Side-chain changes in a minibinder against a DUF1572 family protein

The target is a DUF1572 family protein from the Bacteroidota/Chlorobiota group.

Target sequence: MKYITSQYQKYLESLKKEISLYQNENDLWKLTGDLKNSPGNLALHLCGNLKHNIGSVIGKNGYVRDRDLEFSAKGISKAEILEDIESTTNVVIPILDSLTDDDLIEPFPEASHGEDQAIYDALVRLALHLGYHVGQINYHRRILFAD

Starting binder sequence: SKLSDEEALELFEKLMELFGDGDEPDVKELKAVYEEANKLGFSDENFDKLMLELFGEIMEMDSEDDIIAFIRKFHN

Modelled complex:
Amino acid sequence: MKYITSQYQKYLESLKKEISLYQNENDLWKLTGDLKNSPGNLALHLCGNLKHNIGSVIGKNGYVRDRDLEFSAKGISKAEILEDIESTTNVVIPILDSLTDDDLIEPFPEASHGEDQAIYDALVRLALHLGYHVGQINYHRRILFAD
Amino acid sequence: SKLSDEEALELFEKLMELFGDGDEPDVKELKAVYEEANKLGFSDENFDKLMLELFGEIMEMDSEDDIIAFIRKFHN
Repeated sequence: MKYITSQYQKYLESLKKEISLYQNENDLWKLTGDLKNSPGNLALHLCGNLKHNIGSVIGKNGYVRDRDLEFSAKGISKAEILEDIESTTNVVIPILDSLTDDDLIEPFPEASHGEDQAIYDALVRLALHLGYHVGQINYHRRILFAD
Repeated sequence: SKLSDEEALELFEKLMELFGDGDEPDVKELKAVYEEANKLGFSDENFDKLMLELFGEIMEMDSEDDIIAFIRKFHN
């Protein structure tokens, strides 16, 4: 469990860092290259995704997700996005730290796409999703890759 | 290792396809990727570690050789 928590913390810190590096806040809402979603929308999406799946589904904290708003929102300040990332980190990490090995083999309470998973497997899937989108935000910010 | 360069790169491409037009990877698609990895000789345990470390490493990879080395790191 320590290994999984450390990866989540690493990716959430990377997300916060990537967003903070945008000097012009309007760039958070721009599409560049082949990306279909702006960094602002991706950050909101990651926060909603993790608060839902880890906060509400695993932790039972009552968070109610609005997935449509994650992708339709525009013009939220950089400071507000960074606060959302911090809030998400403060939800996710304590819940992950509280999980025992016995918890990890229990079924994930929500049957996503009609498939059942153990909690451990869902955490791997969610971490992969988080890391992927952090990579997309990094790519958007850099624009061009090294040769 | 019995994993060829081509097999490593093909597996990496299949991993990236999980995120094609979709936002979250489908559980069925993820299970299919695990089955492909098992056919190539990966244990589920080692492939879980690969998946967890993938995007932390990918941001620092500069070449196909880096990708191949990363994939092979988790191959039995």

Every structure and binding effect described here is computed rather than measured.

1. The starting binder is the first template, the best design so far, and receives the change L to S at position 52. For this variant, the predicted strength of binding shrinks greatly. L52, in binder helix 3, rests against target Y3 and V124, and its backbone hydrogen-bonds to target Y11. With serine, the binder cannot be placed reliably. A small polar side chain probably leaves this nonpolar patch uncovered, and the template keeps L52.

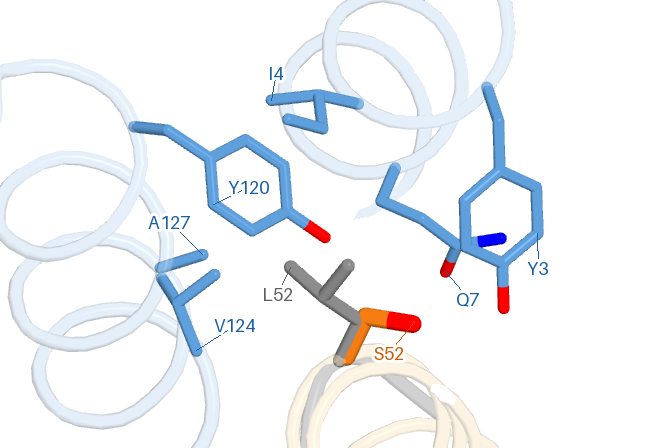
L to S at position 52, overlaid on the template's pose, with the old side chain gray, the new one orange and target residues including Y3 and V124 blue. Each close-up shows one of several predicted models, with close polar atoms joined by dashes; the description keeps to bonds found in a majority of the models.

2. The variant with L to I at position 18, set against the template, is predicted to be a roughly equivalent binder. L18, in helix 1, only grazes target L128, and isoleucine makes no lasting contact. Elsewhere, binder K49 gains a backbone hydrogen bond to target Y3, while binder D23 and V27 lose some contacts. These shifts may offset one another, and the template stands.

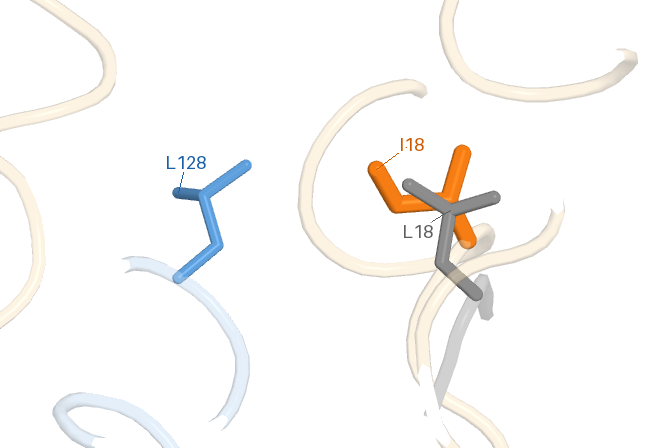
L to I at position 18, beside target L128.

3. Relative to the template, K to E at position 28 together with F to I at position 55 is predicted to disfavor complex formation. K28, in helix 2, lies against target E115, where glutamate could be repelled. F55, in helix 3, meets target Y11, L128, G131 and Y132, a surface that isoleucine may cover poorly. The variant has no dependable modelled arrangement, so neither explanation can be checked, and both changes are dropped.

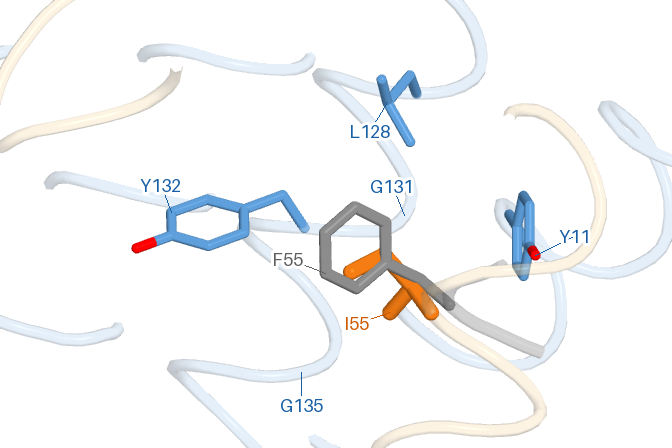
F to I at position 55, among target Y11, L128, G131 and Y132.

4. The change considered here is M to L at position 51, and predicted binding improves. Methionine at this helix 3 site touches target L128, whereas leucine reaches V124 as well. Its branched, less flexible side chain plausibly fits these neighboring turns of the target helix better, although binder D23 and D26 lose packing against target H45 and H113, respectively. This design becomes the template.

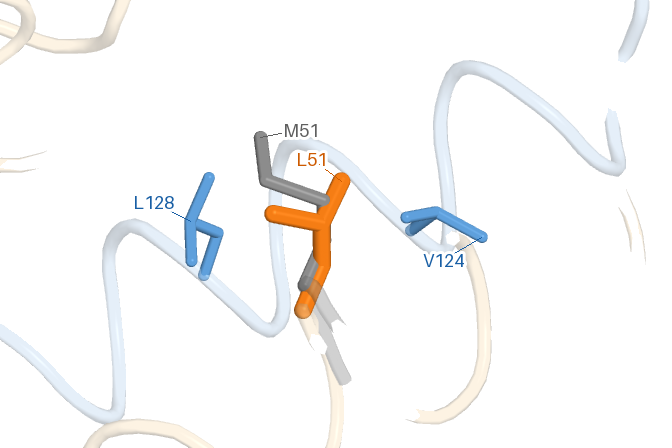
M to L at position 51, with target V124 and L128.

5. The prediction for F to P at position 55 is impaired binding. Proline still touches target Y11, L128 and G131, but loses the contact with Y132 and the backbone hydrogen bond to Y11. It offers less surface than phenylalanine and may also distort helix 3. F55 stays.

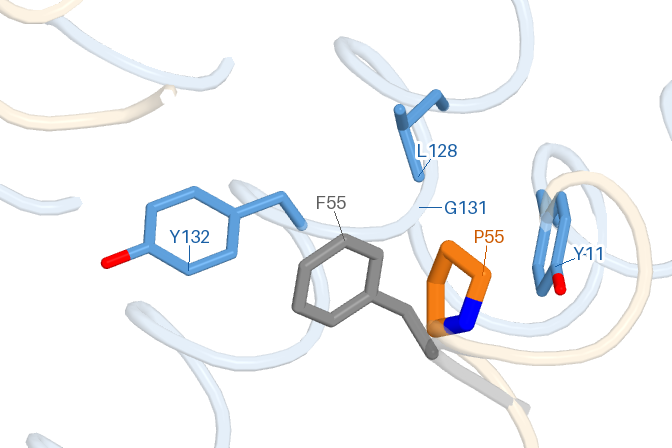
F to P at position 55, with target Y11, L128, G131 and Y132.

6. When it comes to K to N at position 2, F to A at position 19 and L to F at position 30, predicted binding gets better. Position 2 makes no steady contact with either residue. In helix 1, A19 still touches target Y132 but gives up the backbone hydrogen bond to it and the contact with L128. In helix 2, the larger F30 adds target V124 to the existing contact with R125. Binder L18 also settles against target L128, binder V27 reaches target S112, and the backbone of binder P25 hydrogen-bonds to target R125. The interface may seat better with its bulk redistributed, but no single change can be credited. All three enter the template.

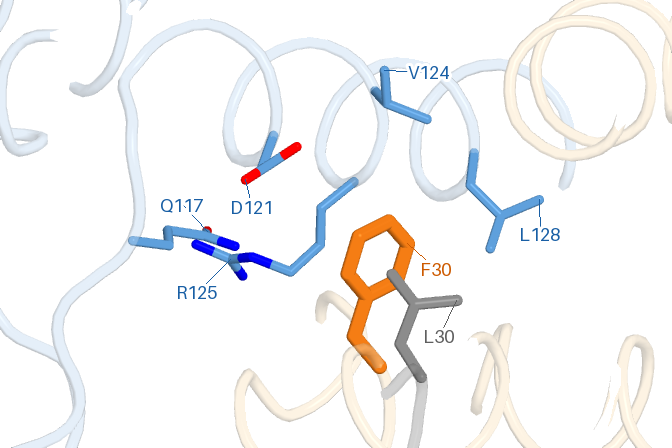
L to F at position 30, near target V124, R125 and L128.

7. For the variant with L to A at position 51 and F to Y at position 55, the computed strength of binding falls sharply. A51 touches target L128 instead of V124. Y55 keeps most of phenylalanine's contacts but no longer lies against target Y11, and binder E24 loses its salt bridge to target R125. Lost nonpolar bulk or a poorly accommodated hydroxyl could be responsible. Neither change is kept.

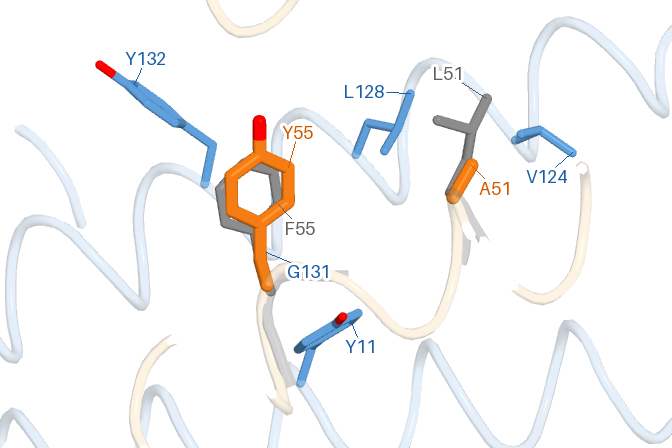
L to A at position 51 and F to Y at position 55, with target Y11, V124, L128 and Y132.

8. The variant with G to L at position 20 and D to L at position 23 is modelled as a far weaker binder than the template. Both sites lie in the loop after helix 1. L20 meets target Y132, and L23 meets target H45 and F71 while hydrogen-bonding through its backbone to H129. However, the salt bridges from binder D23 to target R67 and from binder E24 to target R125 disappear. New nonpolar contacts seem a poor exchange for charge pairing, and losing glycine may also strain the loop. The template is unchanged.

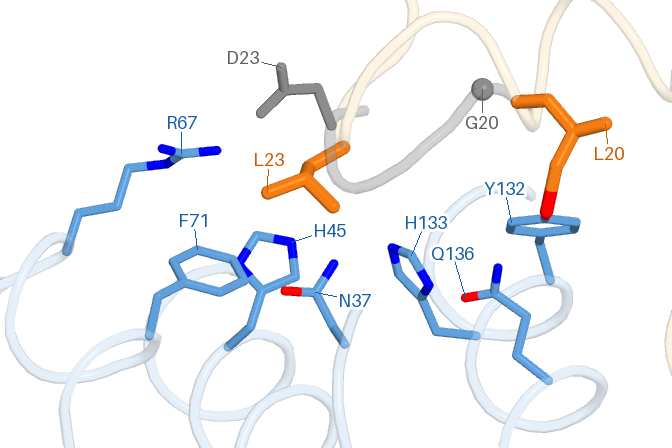
G to L at position 20 and D to L at position 23, with target H45, R67, F71 and Y132.

9. Relative to the template, D to Y at position 23 is expected to disfavor complex formation. Tyrosine lies against target R67 but cannot reproduce aspartate's salt bridge to it. Because this change comes alone, it suggests more directly that negative charge matters here. D23 is retained.

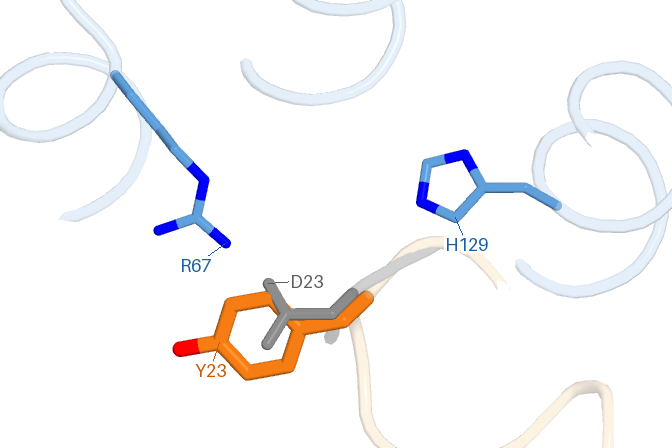
D to Y at position 23, with target R67 and H129.

10. Here the changes are P to Y at position 25 and L to F at position 51, and predicted binding worsens. In the loop, Y25 forms hydrogen bonds with target H113 and Q117, but loses proline's backbone bond to R125 and its contact with H129. Binder E24 also loses its polar links to target N49 and R125. Since F51 touches target V124 and L128, the rearranged loop is a plausible cause, although the effects are not separated. Both changes are discarded.

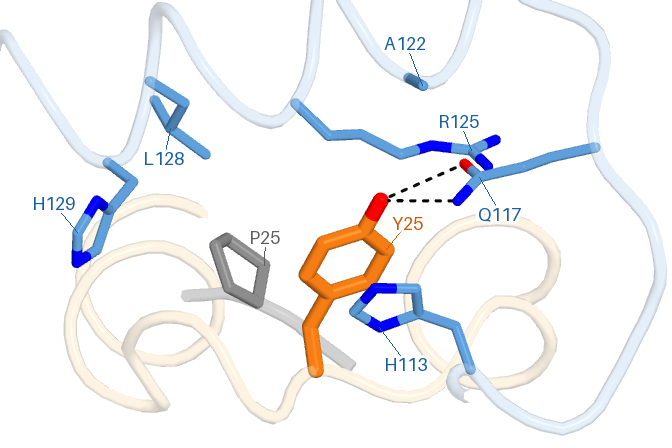
P to Y at position 25, with target H113, Q117, R125 and H129.

11. The prediction for F to L at position 55 is severely impaired binding. Leucine touches target Y11, G131 and V134 but loses L128 and Y132, and the backbone hydrogen bonds from binder positions 55 and 56 to target Y11 vanish. New contacts from binder M16 and G22 apparently do not compensate. Target G131 has no side chain and probably leaves a hollow that a broad ring fills better than leucine, isoleucine or proline. The template keeps F55.

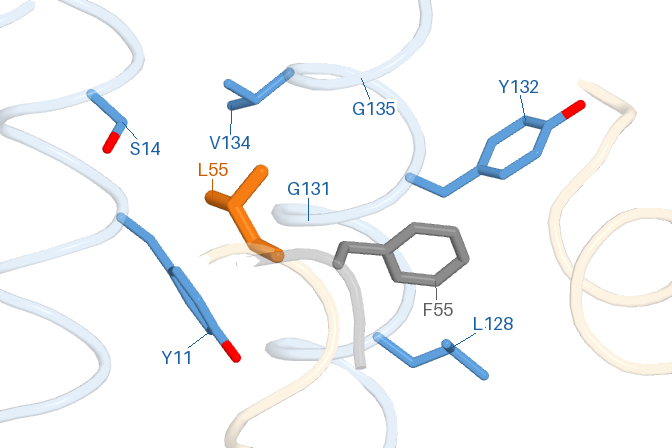
F to L at position 55, with target Y11, L128, G131, Y132 and V134.

12. When it comes to L to P at position 18, modelled binding gets much worse. In this template L18 rests against target L128, whereas the proline variant yields no trustworthy placement. Isoleucine is tolerated in design 2, on an earlier template, so the likelier problem is that proline disrupts helix 1. L18 stays.

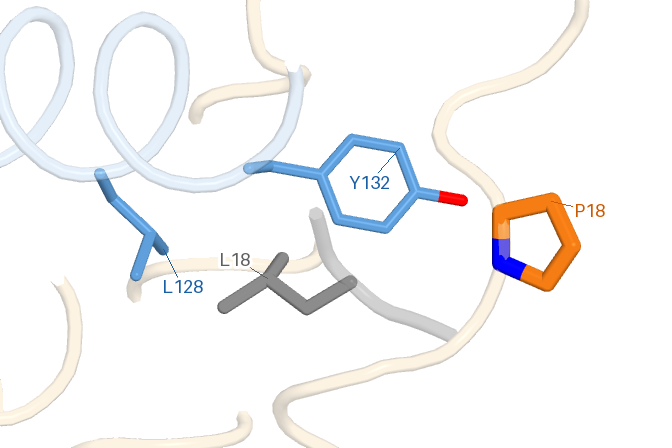
L to P at position 18, overlaid on the template's pose, with target L128 and Y132.

13. For the variant with H to N at position 75, the predicted strength of binding grows. Neither residue, in the binder's C-terminal tail, holds any contact with the target. Binder M16 newly touches target Y132, but the contacts do not explain how the change helps. N75 is carried forward.

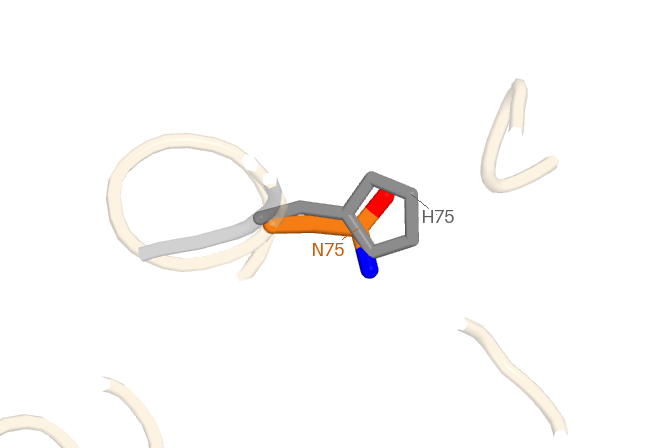
H to N at position 75, with no target residue close enough to draw.

14. The variant with E to A at position 57 and D to E at position 66, set against the template, is predicted to be a stronger binder. E57, in helix 3, only brushes target K10, and A57 makes no lasting contact; nor does either residue at position 66 in helix 4. Binder F55 loses its contacts with target Y11, and binder E24 its hydrogen bond to target N53, so the contacts do not account for the gain. Both new residues favor helices and might steady the fold. This design becomes the template.

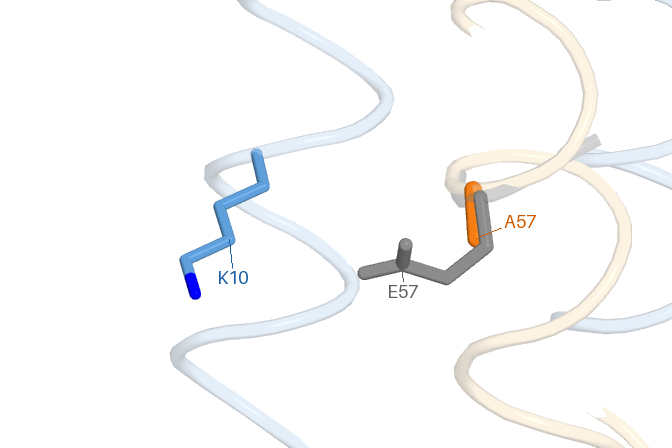
E to A at position 57, beside target K10.

15. Relative to the template, L to M at position 18 with E to H at position 24 is computed to disfavor complex formation. M18 only skims target L128. H24 stays against target L126 and H129, but loses the hydrogen bond to N49 and replaces the salt bridge to R125 with a hydrogen bond. Looser packing, lost charge or both may be responsible, and neither change is adopted.

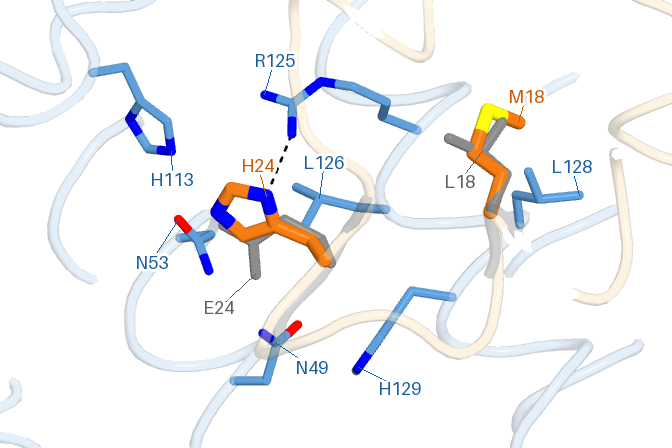
L to M at position 18 and E to H at position 24, with target N49, R125, L128 and H129.

16. The change examined here is D to S at position 48, and predicted binding roughly holds. D48, in helix 3, touches target Y120 and hydrogen-bonds to it. Serine loses the bond, keeps the contact and also meets target V124, apparently an even trade. The template keeps D48.

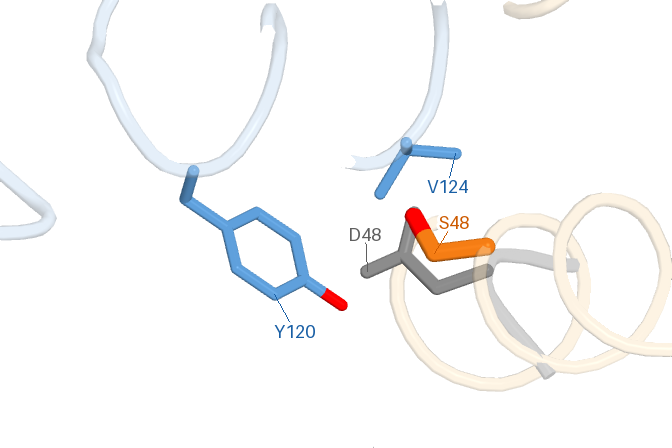
D to S at position 48, with target Y120 and V124.

Design 14 is the best overall and is predicted to bind far better than the starting binder. Its changed residues are N2, A19, F30, L51, A57, E66 and N75.

Final binder sequence: SNLSDEEALELFEKLMELAGDGDEPDVKEFKAVYEEANKLGFSDENFDKLLLELFGAIMEMDSEDEIIAFIRKFNN

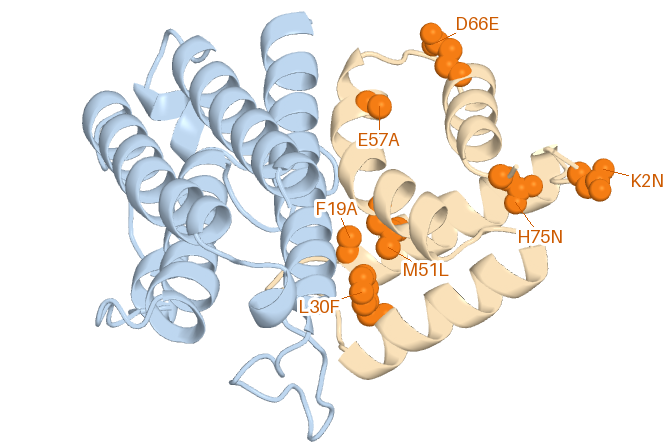
The final complex, with the target pale blue, the binder pale orange and side chains that differ from the start as orange spheres.

The predictions favor a binder that covers the target helix from V124 to Y132 with well-fitted nonpolar side chains. On the binder, this means leucine at 51, leucine at 52, which also reaches target Y3, and phenylalanine at 55 over target G131. Binder L18, A19 and F30 extend this surface, although the last two are supported only as part of a combined change.

Beside that surface, the predictions favor an acidic binder loop, with D23 paired to target R67, E24 paired to target R125, and P25 alongside. Binder position 48 accepts either aspartate or serine. They argue against proline at helical positions 18 and 55, smaller side chains at 52 and 55, and trading the loop's charges for bulky neutral residues, even when those add contacts.